A glutamate juts from a helix of the target, a DUF3846 domain-containing protein from Micrococcaceae, just where two loops of a nanobody meet. Beside that helix runs a strand with backbone available for pairing, and together they form the heart of the site.

The target's sequence is: MDTTKYTALIIPDDDAEAVRVERLEYNPEVLEGLVCGVLEDVIRGDWCVYLNAEGHYANHPVNARAARLMQECGVDDVVVPRGTAVFLGRGRNWGSAADVPEHLIRRAEQLFGGSGMAA

The starting nanobody, 125 residues long, is: QVQLVESGGGLVQAGGSLRLSCAASGSSFRFIEMGWYRQAPGKQRELVAAISISGKTNYADSVKGRFTISRGNAKNTVYLQMNSLSVEDTAVYYCAAAHTYWIGKPINEESFDYWGQGTQVTVSS

Backbone model:
């Protein structure tokens, strides 16, 4: 029926909110709701990160957890994510989505899953 | 309409083993987390085991080393292998599934979106 849902890794900018994995619809309204604004994407091979395009201008806080994950899983990363970050895979066709690669989920578990409840 | 169906419950002598199965129908997608809860008479329902889409498992301390949760080959199928059963394991066992998996947070019953009807496991001495 609806085949547009994908597994996403969501890292809120608020350290009091836990990192989560969930299935979401790949459409602009859903993604804009999560990042609370206009979308931008940061592409890293077979995965990407969706962010608020205006986070830089609005001085939104740096998302340290997203930055750390991007640094550990990226090749050469100079982007500093701000606000809530939504990680997804990239589909086979240009502009399409896929489930976030499992290695990102496993790395997030390593980085944020232990006794890291006090951010 | 999503339905979770448990099977494999029954009567078993202490020290014995049972294997519970749970299969989901009516879902076109994989659940992010699936697990097993149990409720003994007069007690609150408690987590037994859970397994995430990444394969990470979690167990209640009371069942560690005796119970094993695993995913089946079929989409949205999970098993609970229960070994070295004792009368304290007597309960109704419920399969549960969730759309969300929280990293770094204790598993909360309220985060599960779908529940089976339950299957009785009775361990006799």
């Amino acid at each position: 029926m609806d085949t547009t849902k994908y597994t996403a890794l969501i890292i809120p900018d608020d350290d009091a909110e836990a990192v989560r994995v969930e299935r979401l619809e790949y459409n602009p309204e859903v993604l804009e709701g999560l990042v609370c604004g206009v979308l931008e994407d940061v592409i890293r091979g077979d995965w990407c990160v969706y962010l608020n395009a205006e986070g830089h201008y609005a001085n939104h806080p740096v998302n340290a957890r997203a930055a750390r994950l991007m640094q550990e899983c990226g090749v050469d990363d100079v982007v500093v994510p701000r606000g809530t970050a939504v990680f997804l895979g990239r589909g086979r066709n240009w502009g399409s989505a896929a489930d976030v690669p499992e290695h990102l989920i496993r790395r997030a578990e390593q980085l944020f899953g232990g006794s890291g409840m006090a951010a | 309409q999503v339905q979770l169906v448990e099977s494999g419950g029954g009567l078993v002598q202490a020290g014995g083993s049972l294997r519970l199965s749970c299969a989901a129908s009516g879902s076109s997608f994989r659940f992010i987390e699936m697990g097993w809860y149990r409720q003994a008479p007069g007690k609150q329902r408690e987590l037994v085991a859970a397994i995430s889409i990444s394969g990470k498992t979690n167990y209640a301390d009371s069942v560690k080393g005796r119970f094993t949760i695993s995913r089946g080959n079929a989409k949205n199928t999970v098993y609970l292998q229960m070994n070295s059963l004792s009368v304290e394991d007597t309960a109704v066992y419920y399969c549960a599934a969730a759309h969300t998996y929280w990293i770094g947070k204790p598993i909360n019953e309220e985060s599960f979106d779908y529940w089976g009807q339950g299957t009785q496991v009775t361990v006799s001495s």

Numbering runs sequentially along each chain rather than by an antibody scheme, which makes that glutamate target E109. At the start, the binder's CDR2 lies against the helix, CDR1 sits over target T7 and V21 to R23, and CDR3 follows target A18 to E22 while also reaching the helix.

Structures and outcomes here are computed: a model's view of the interface, not an assay, settles each verdict. Each round makes one mutation in the baseline, the best design so far.

## Round 1: position 99

Q: Would swapping the baseline for a variant with H to T at position 99 improve our hit?

A: Yes, an improvement is predicted. In CDR3, H99 only grazes target V21, E22 and R23. T99 rests against target R23 and makes a backbone-to-backbone hydrogen bond with it, extending the pairing that binder Y101 and I103 already provide. Threonine's branched side chain suits an extended backbone, which may be why it helps. T99 joins the baseline.

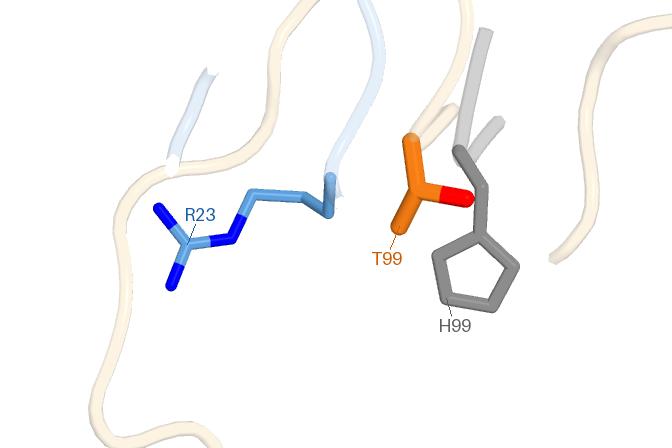
H to T at position 99 beside target R23, with the old side chain gray, the new one orange and the target's residues blue. Only one of the repeated predictions is pictured each time, with dashes for its possible hydrogen bonds; the text counts only contacts that most of the models share.

## Round 2: position 102

Q: Does the variant with W to I at position 102 bind less well than the baseline?

A: Yes, less well, by prediction. The broad ring of W102 in CDR3 lies against target A18 and R20, whereas isoleucine merely brushes A18, V19 and R20. Binder I32, S54 and K56 also lose contacts, although I53 gains one with target E102. Being hydrophobic seems insufficient here without the ring's reach and flat face. W102 stays.

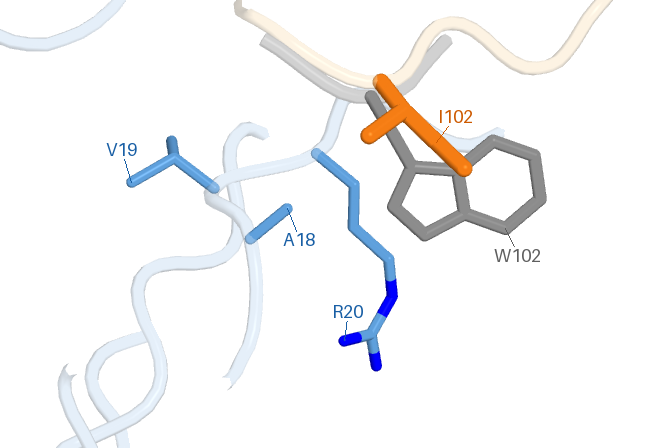
W to I at position 102, with target A18, V19 and R20.

## Round 3: position 101

Q: What's the verdict on Y to R at position 101?

A: Neutral, with predicted binding about the same. Y101 in CDR3 touches target V21 and E109 and hydrogen-bonds to the glutamate. Arginine gives up those contacts and forms no salt bridge in their place, but keeps the backbone pairing with V21. Binder S54 meanwhile gains contact with target R106. The backbone bond may matter more than the ring. The baseline keeps Y101.

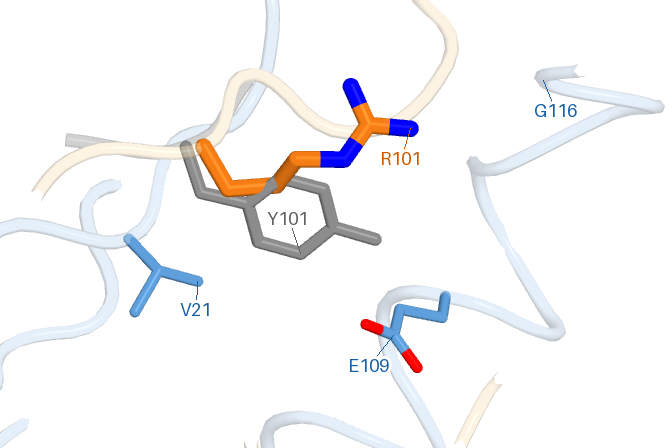
Y to R at position 101, with target V21, E109 and G116.

## Round 4: position 53

Q: In what direction, if any, would I to K at position 53 move binding?

A: Downward, in the model. I53 in CDR2 skims target T7, E102 and I105. Lysine comes near the target's acidic D99 and E102 without forming a salt bridge. Binder R30 pairs with target D99 but also presses close to the like-charged target R23. Binder F29 loses that arginine, and S52 loses its hydrogen bond to target E109. This rearrangement plausibly costs more than it returns, and I53 stays.

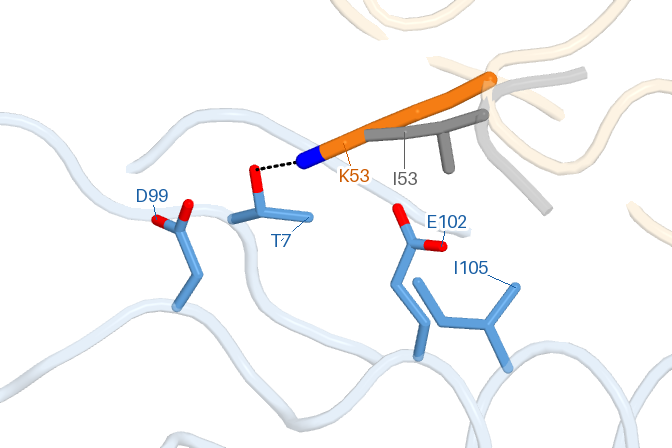
I to K at position 53, with target T7, D99, E102 and I105.

## Round 5: position 103

Q: Does I to D at position 103 favour binding or disfavour it?

A: It strongly disfavours predicted binding. I103 in CDR3 pairs its backbone with target V19 and nestles among V19, A108, E109 and F112. With aspartate, the model cannot place the binder reliably, so there are no new contacts to read. A likely cause is the cost of burying a charge in a largely nonpolar pocket, next to a glutamate. I103 stays.

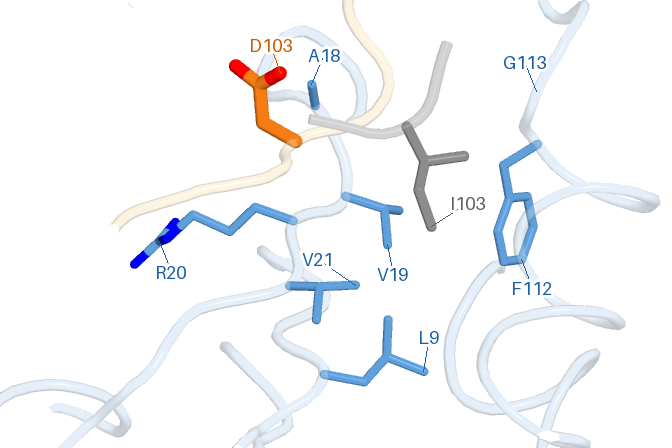
I to D at position 103, laid onto the baseline's pose, with target L9, A18 to V21, F112 and G113.

## Round 6: position 54

Q: Would trading the baseline for a variant with I in place of S at position 54 improve our hit?

A: No, it is predicted to be a lateral change. S54 in CDR2 touches target I105 and hydrogen-bonds to E109. Isoleucine spreads across target I105, R106 and E109, with a backbone hydrogen bond to R106. The hydrogen bonds from binder positions 52 and 54 to E109 disappear, while binder K56 gains a salt bridge there. Gains and losses appear to cancel, and S54 remains.

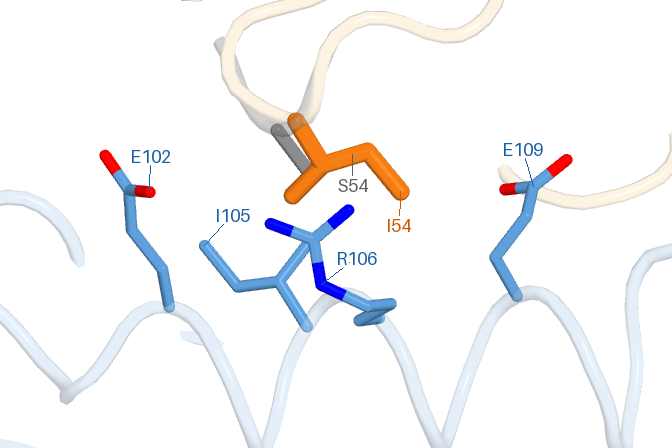
S to I at position 54, with target E102, I105, R106 and E109.

## Round 7: position 54

Q: Does the variant with S to K at position 54 bind less well than the baseline?

A: Yes, far less well in the prediction. Lysine lies along target E102 and I105, without serine's hydrogen bond to E109 or a salt bridge to replace it. Binder F29 trades target R23 for K5, and I32 loses target T7 and R23. New contacts from binder R30 to target R23 and from I103 to target V21 do not compensate. The long side chain seems to shift the whole binder. S54 stays.

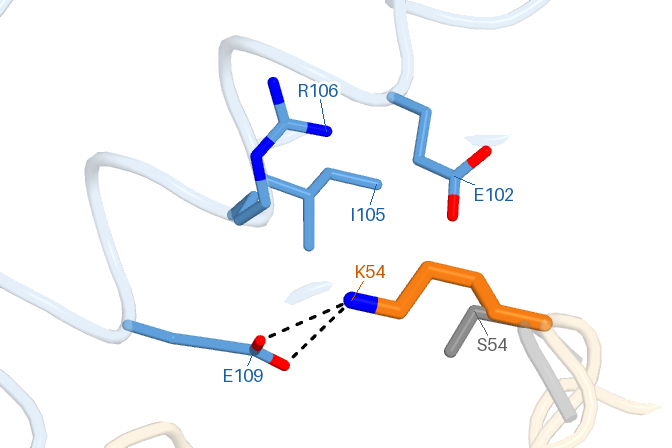
S to K at position 54, with the old binder laid onto the new pose beside target E102, I105, R106 and E109.

## Round 8: position 29

Q: What's the verdict on F to Q at position 29?

A: Neutral, as computed binding hardly changes. F29 in CDR1 leans on target R23. Glutamine preserves that contact and adds a hydrogen bond to the arginine. Such a bond may earn little where water can supply a similar one. F29 is retained.

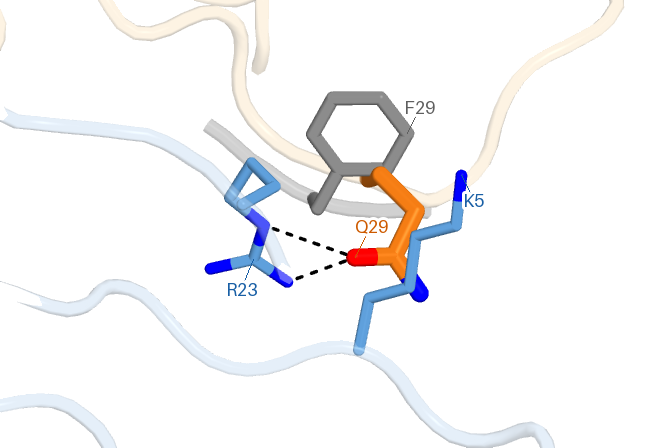
F to Q at position 29, with target K5 and R23.

## Round 9: position 99

Q: Which way, if any, would T to Y at position 99 move binding?

A: Downward, according to the prediction. Like threonine, tyrosine pairs its backbone with target R23 and rests against that residue, so the contacts do not explain the drop. The baseline keeps T99.

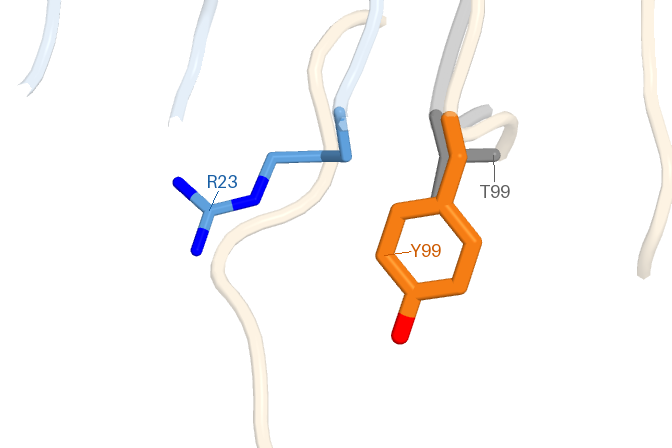
T to Y at position 99, with target R23.

## Round 10: position 99

Q: Does T to F at position 99 favour binding or disfavour it?

A: It disfavours modelled binding. Phenylalanine still touches target R23 but loses the backbone hydrogen bond. That loss is unlikely to be the whole story, since tyrosine keeps the bond and also falls short. With histidine, tyrosine and phenylalanine all trailing threonine, the position appears to prefer a compact side chain to a ring. T99 stays.

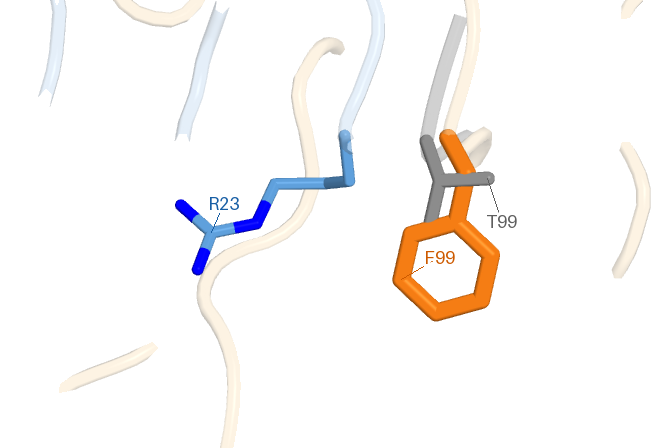
T to F at position 99, with target R23.

## Round 11: position 29

Q: Would adopting F to L at position 29 improve on the baseline?

A: No, the model sees a sideways move. Leucine has no consistent contact with the target, and binder R30 takes over from the phenylalanine against target R23. The neighbour may be compensating, or the original contact may be worth little. F29 remains.

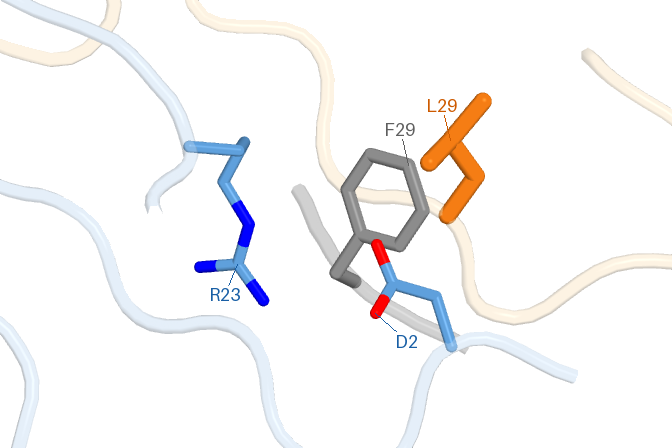
F to L at position 29, with target D2 and R23.

## Round 12: position 103

Q: Does the variant with I to R at position 103 bind less well than the baseline?

A: Yes, it is expected to bind far less well. Where isoleucine fits between target V19, A108, E109 and F112, arginine leaves the binder without a trustworthy placement. Charges of either sign now fare badly, so repulsion from target E109 cannot be the shared cause. The loss of a snug nonpolar fit is the better inference. I103 stays.

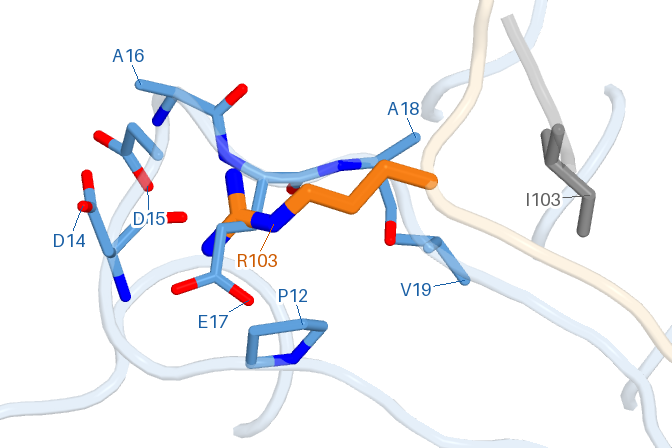
I to R at position 103, laid onto the baseline's pose, with target P12 and D14 to V19.

## Round 13: position 32

Q: What's the verdict on I to Y at position 32?

A: Unfavourable, with weaker predicted binding. I32 in CDR1 sits against target T7, V21 and R23, but tyrosine finds no lasting contact. Binder S28 and F31 step in at target R23 and T7 respectively, while F29 lets go of R23. In CDR2, S52 loses target E109 and S54 loses target I105. The ring is probably too large for the space isoleucine fills. I32 stays.

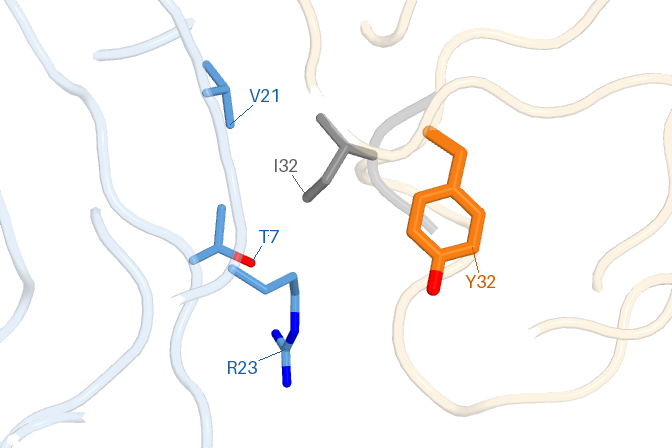
I to Y at position 32, with target T7, V21 and R23.

## Round 14: position 29

Q: In what direction, if any, would F to Y at position 29 move binding?

A: In no clear direction; predicted binding stays put. Tyrosine lies against target R23 as phenylalanine does, and its hydroxyl picks up no new partner. The baseline keeps F29.

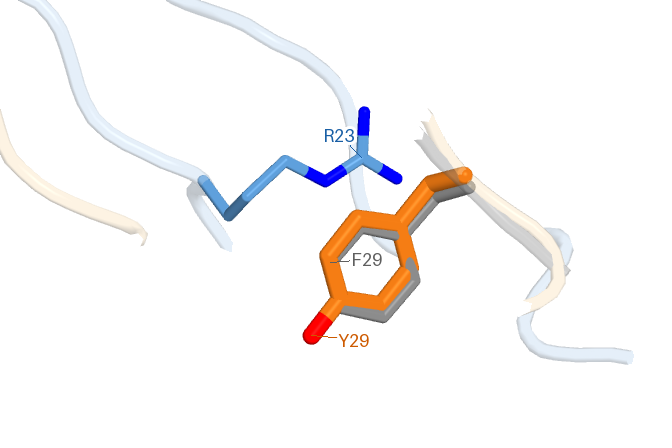
F to Y at position 29, with target R23.

## Round 15: position 54

Q: Does S to F at position 54 favour binding or disfavour it?

A: It disfavours it, the model suggests. The ring reaches target V21 and I105, and both serine hydrogen bonds to target E109 vanish, though binder K56 gains a salt bridge. Isoleucine makes that same trade at E109 without penalty. What phenylalanine shares with lysine is a disturbance of CDR1: F29 loses target R23, and I32 loses target T7. Larger side chains here may unseat that loop. S54 stays.

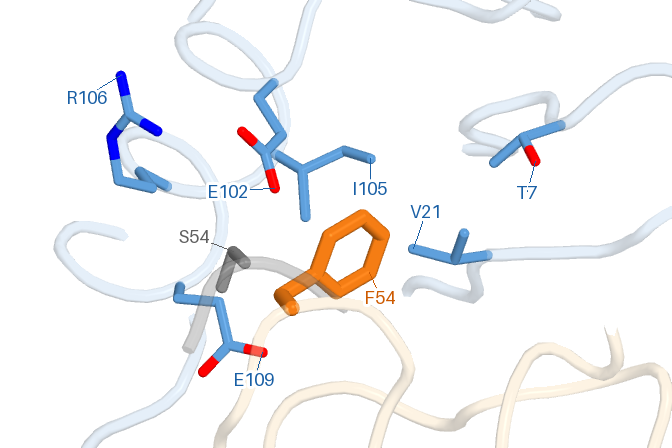
S to F at position 54, with target T7, V21, E102, I105, R106 and E109.

## Round 16: position 56

Q: Would swapping the baseline for a variant with K to Y at position 56 improve our hit?

A: Yes, the prediction improves. In the baseline, K56 in CDR2 rests against target E109 without a salt bridge, despite their opposite charges. Tyrosine keeps that contact and adds a hydrogen bond to the backbone of target G114, in the loop past the helix. Its rigid ring probably holds the hydroxyl within reach of that loop. Y56 joins T99 in the baseline.

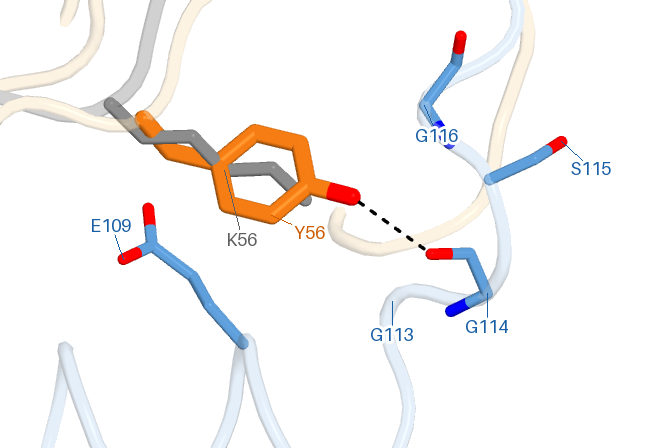
K to Y at position 56, with target E109, G113, G114, S115 and G116.

## Round 17: position 29

Q: With Y56 in place, does the variant with F to Y at position 29 bind less well than the baseline?

A: No, it is predicted to bind about as well. Either ring rests on target R23, as in round 14, so the change in CDR2 seems to leave this position as tolerant as before. F29 remains.

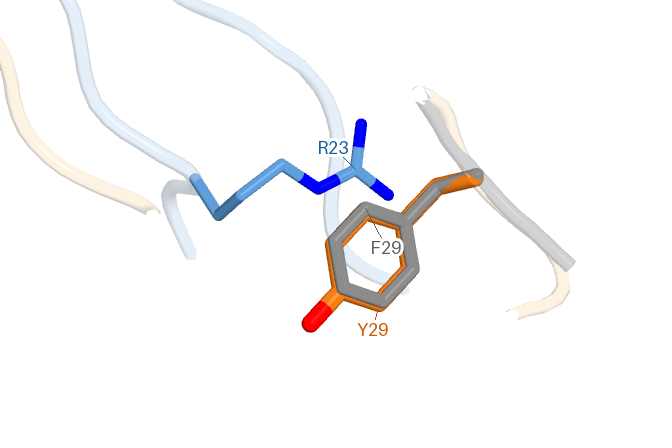
F to Y at position 29, beside target R23.

## Round 18: position 30

Q: What's the verdict on R to P at position 30?

A: Unfavourable, with weaker computed binding. R30 in CDR1 forms a salt bridge with target E102, while proline keeps no stable hold on the target. Binder K75 picks up the glutamate instead, but T99 no longer nestles against target R23. The cost could come from losing the arginine or from proline's constraint on the loop, and this round cannot separate the two. R30 stays.

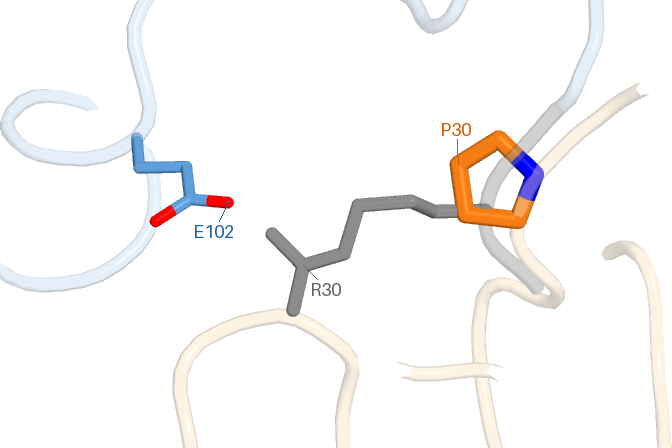
R to P at position 30, with target E102.

## The resulting design

The best design carries H to T at position 99 and K to Y at position 56. It is predicted to bind far better than the start, with moderate confidence in the modelled interface.

Its sequence is: QVQLVESGGGLVQAGGSLRLSCAASGSSFRFIEMGWYRQAPGKQRELVAAISISGYTNYADSVKGRFTISRGNAKNTVYLQMNSLSVEDTAVYYCAAATTYWIGKPINEESFDYWGQGTQVTVSS

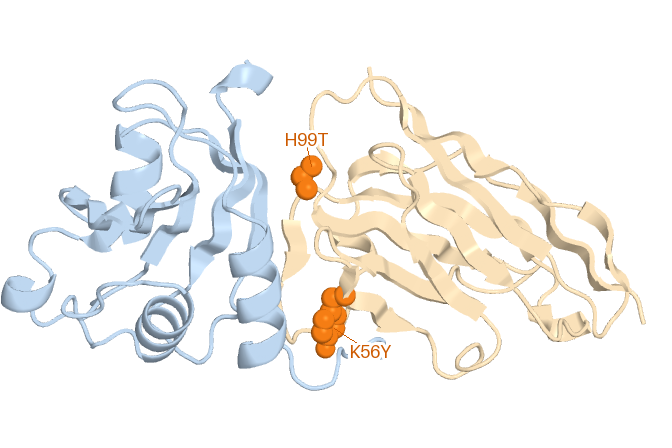
The whole final complex, with the target pale blue, the binder pale orange and the side chains that differ from the start as orange spheres.

## What this target wants

The predictions favour a CDR3 whose backbone pairs with target V19, V21 and R23 through binder positions 103, 101 and 99. Along it, they prefer nonpolar isoleucine at 103, broad tryptophan at 102 and compact threonine at 99. Position 101 accepts arginine with its backbone pairing intact.

Against the helix, they favour tyrosine at binder position 56, reaching past target E109 to G114, and a modest side chain such as serine or isoleucine at 54. In CDR1, they support isoleucine at 32 and arginine at 30, the latter paired with target E102. Position 29 tolerates glutamine, leucine and tyrosine but gains nothing from them.

The largest predicted penalties come from a charge at binder position 103 or lysine at 54. The predictions also argue against rings at 99, tyrosine at 32, phenylalanine at 54, lysine at 53, proline at 30 and shrinking W102 to isoleucine.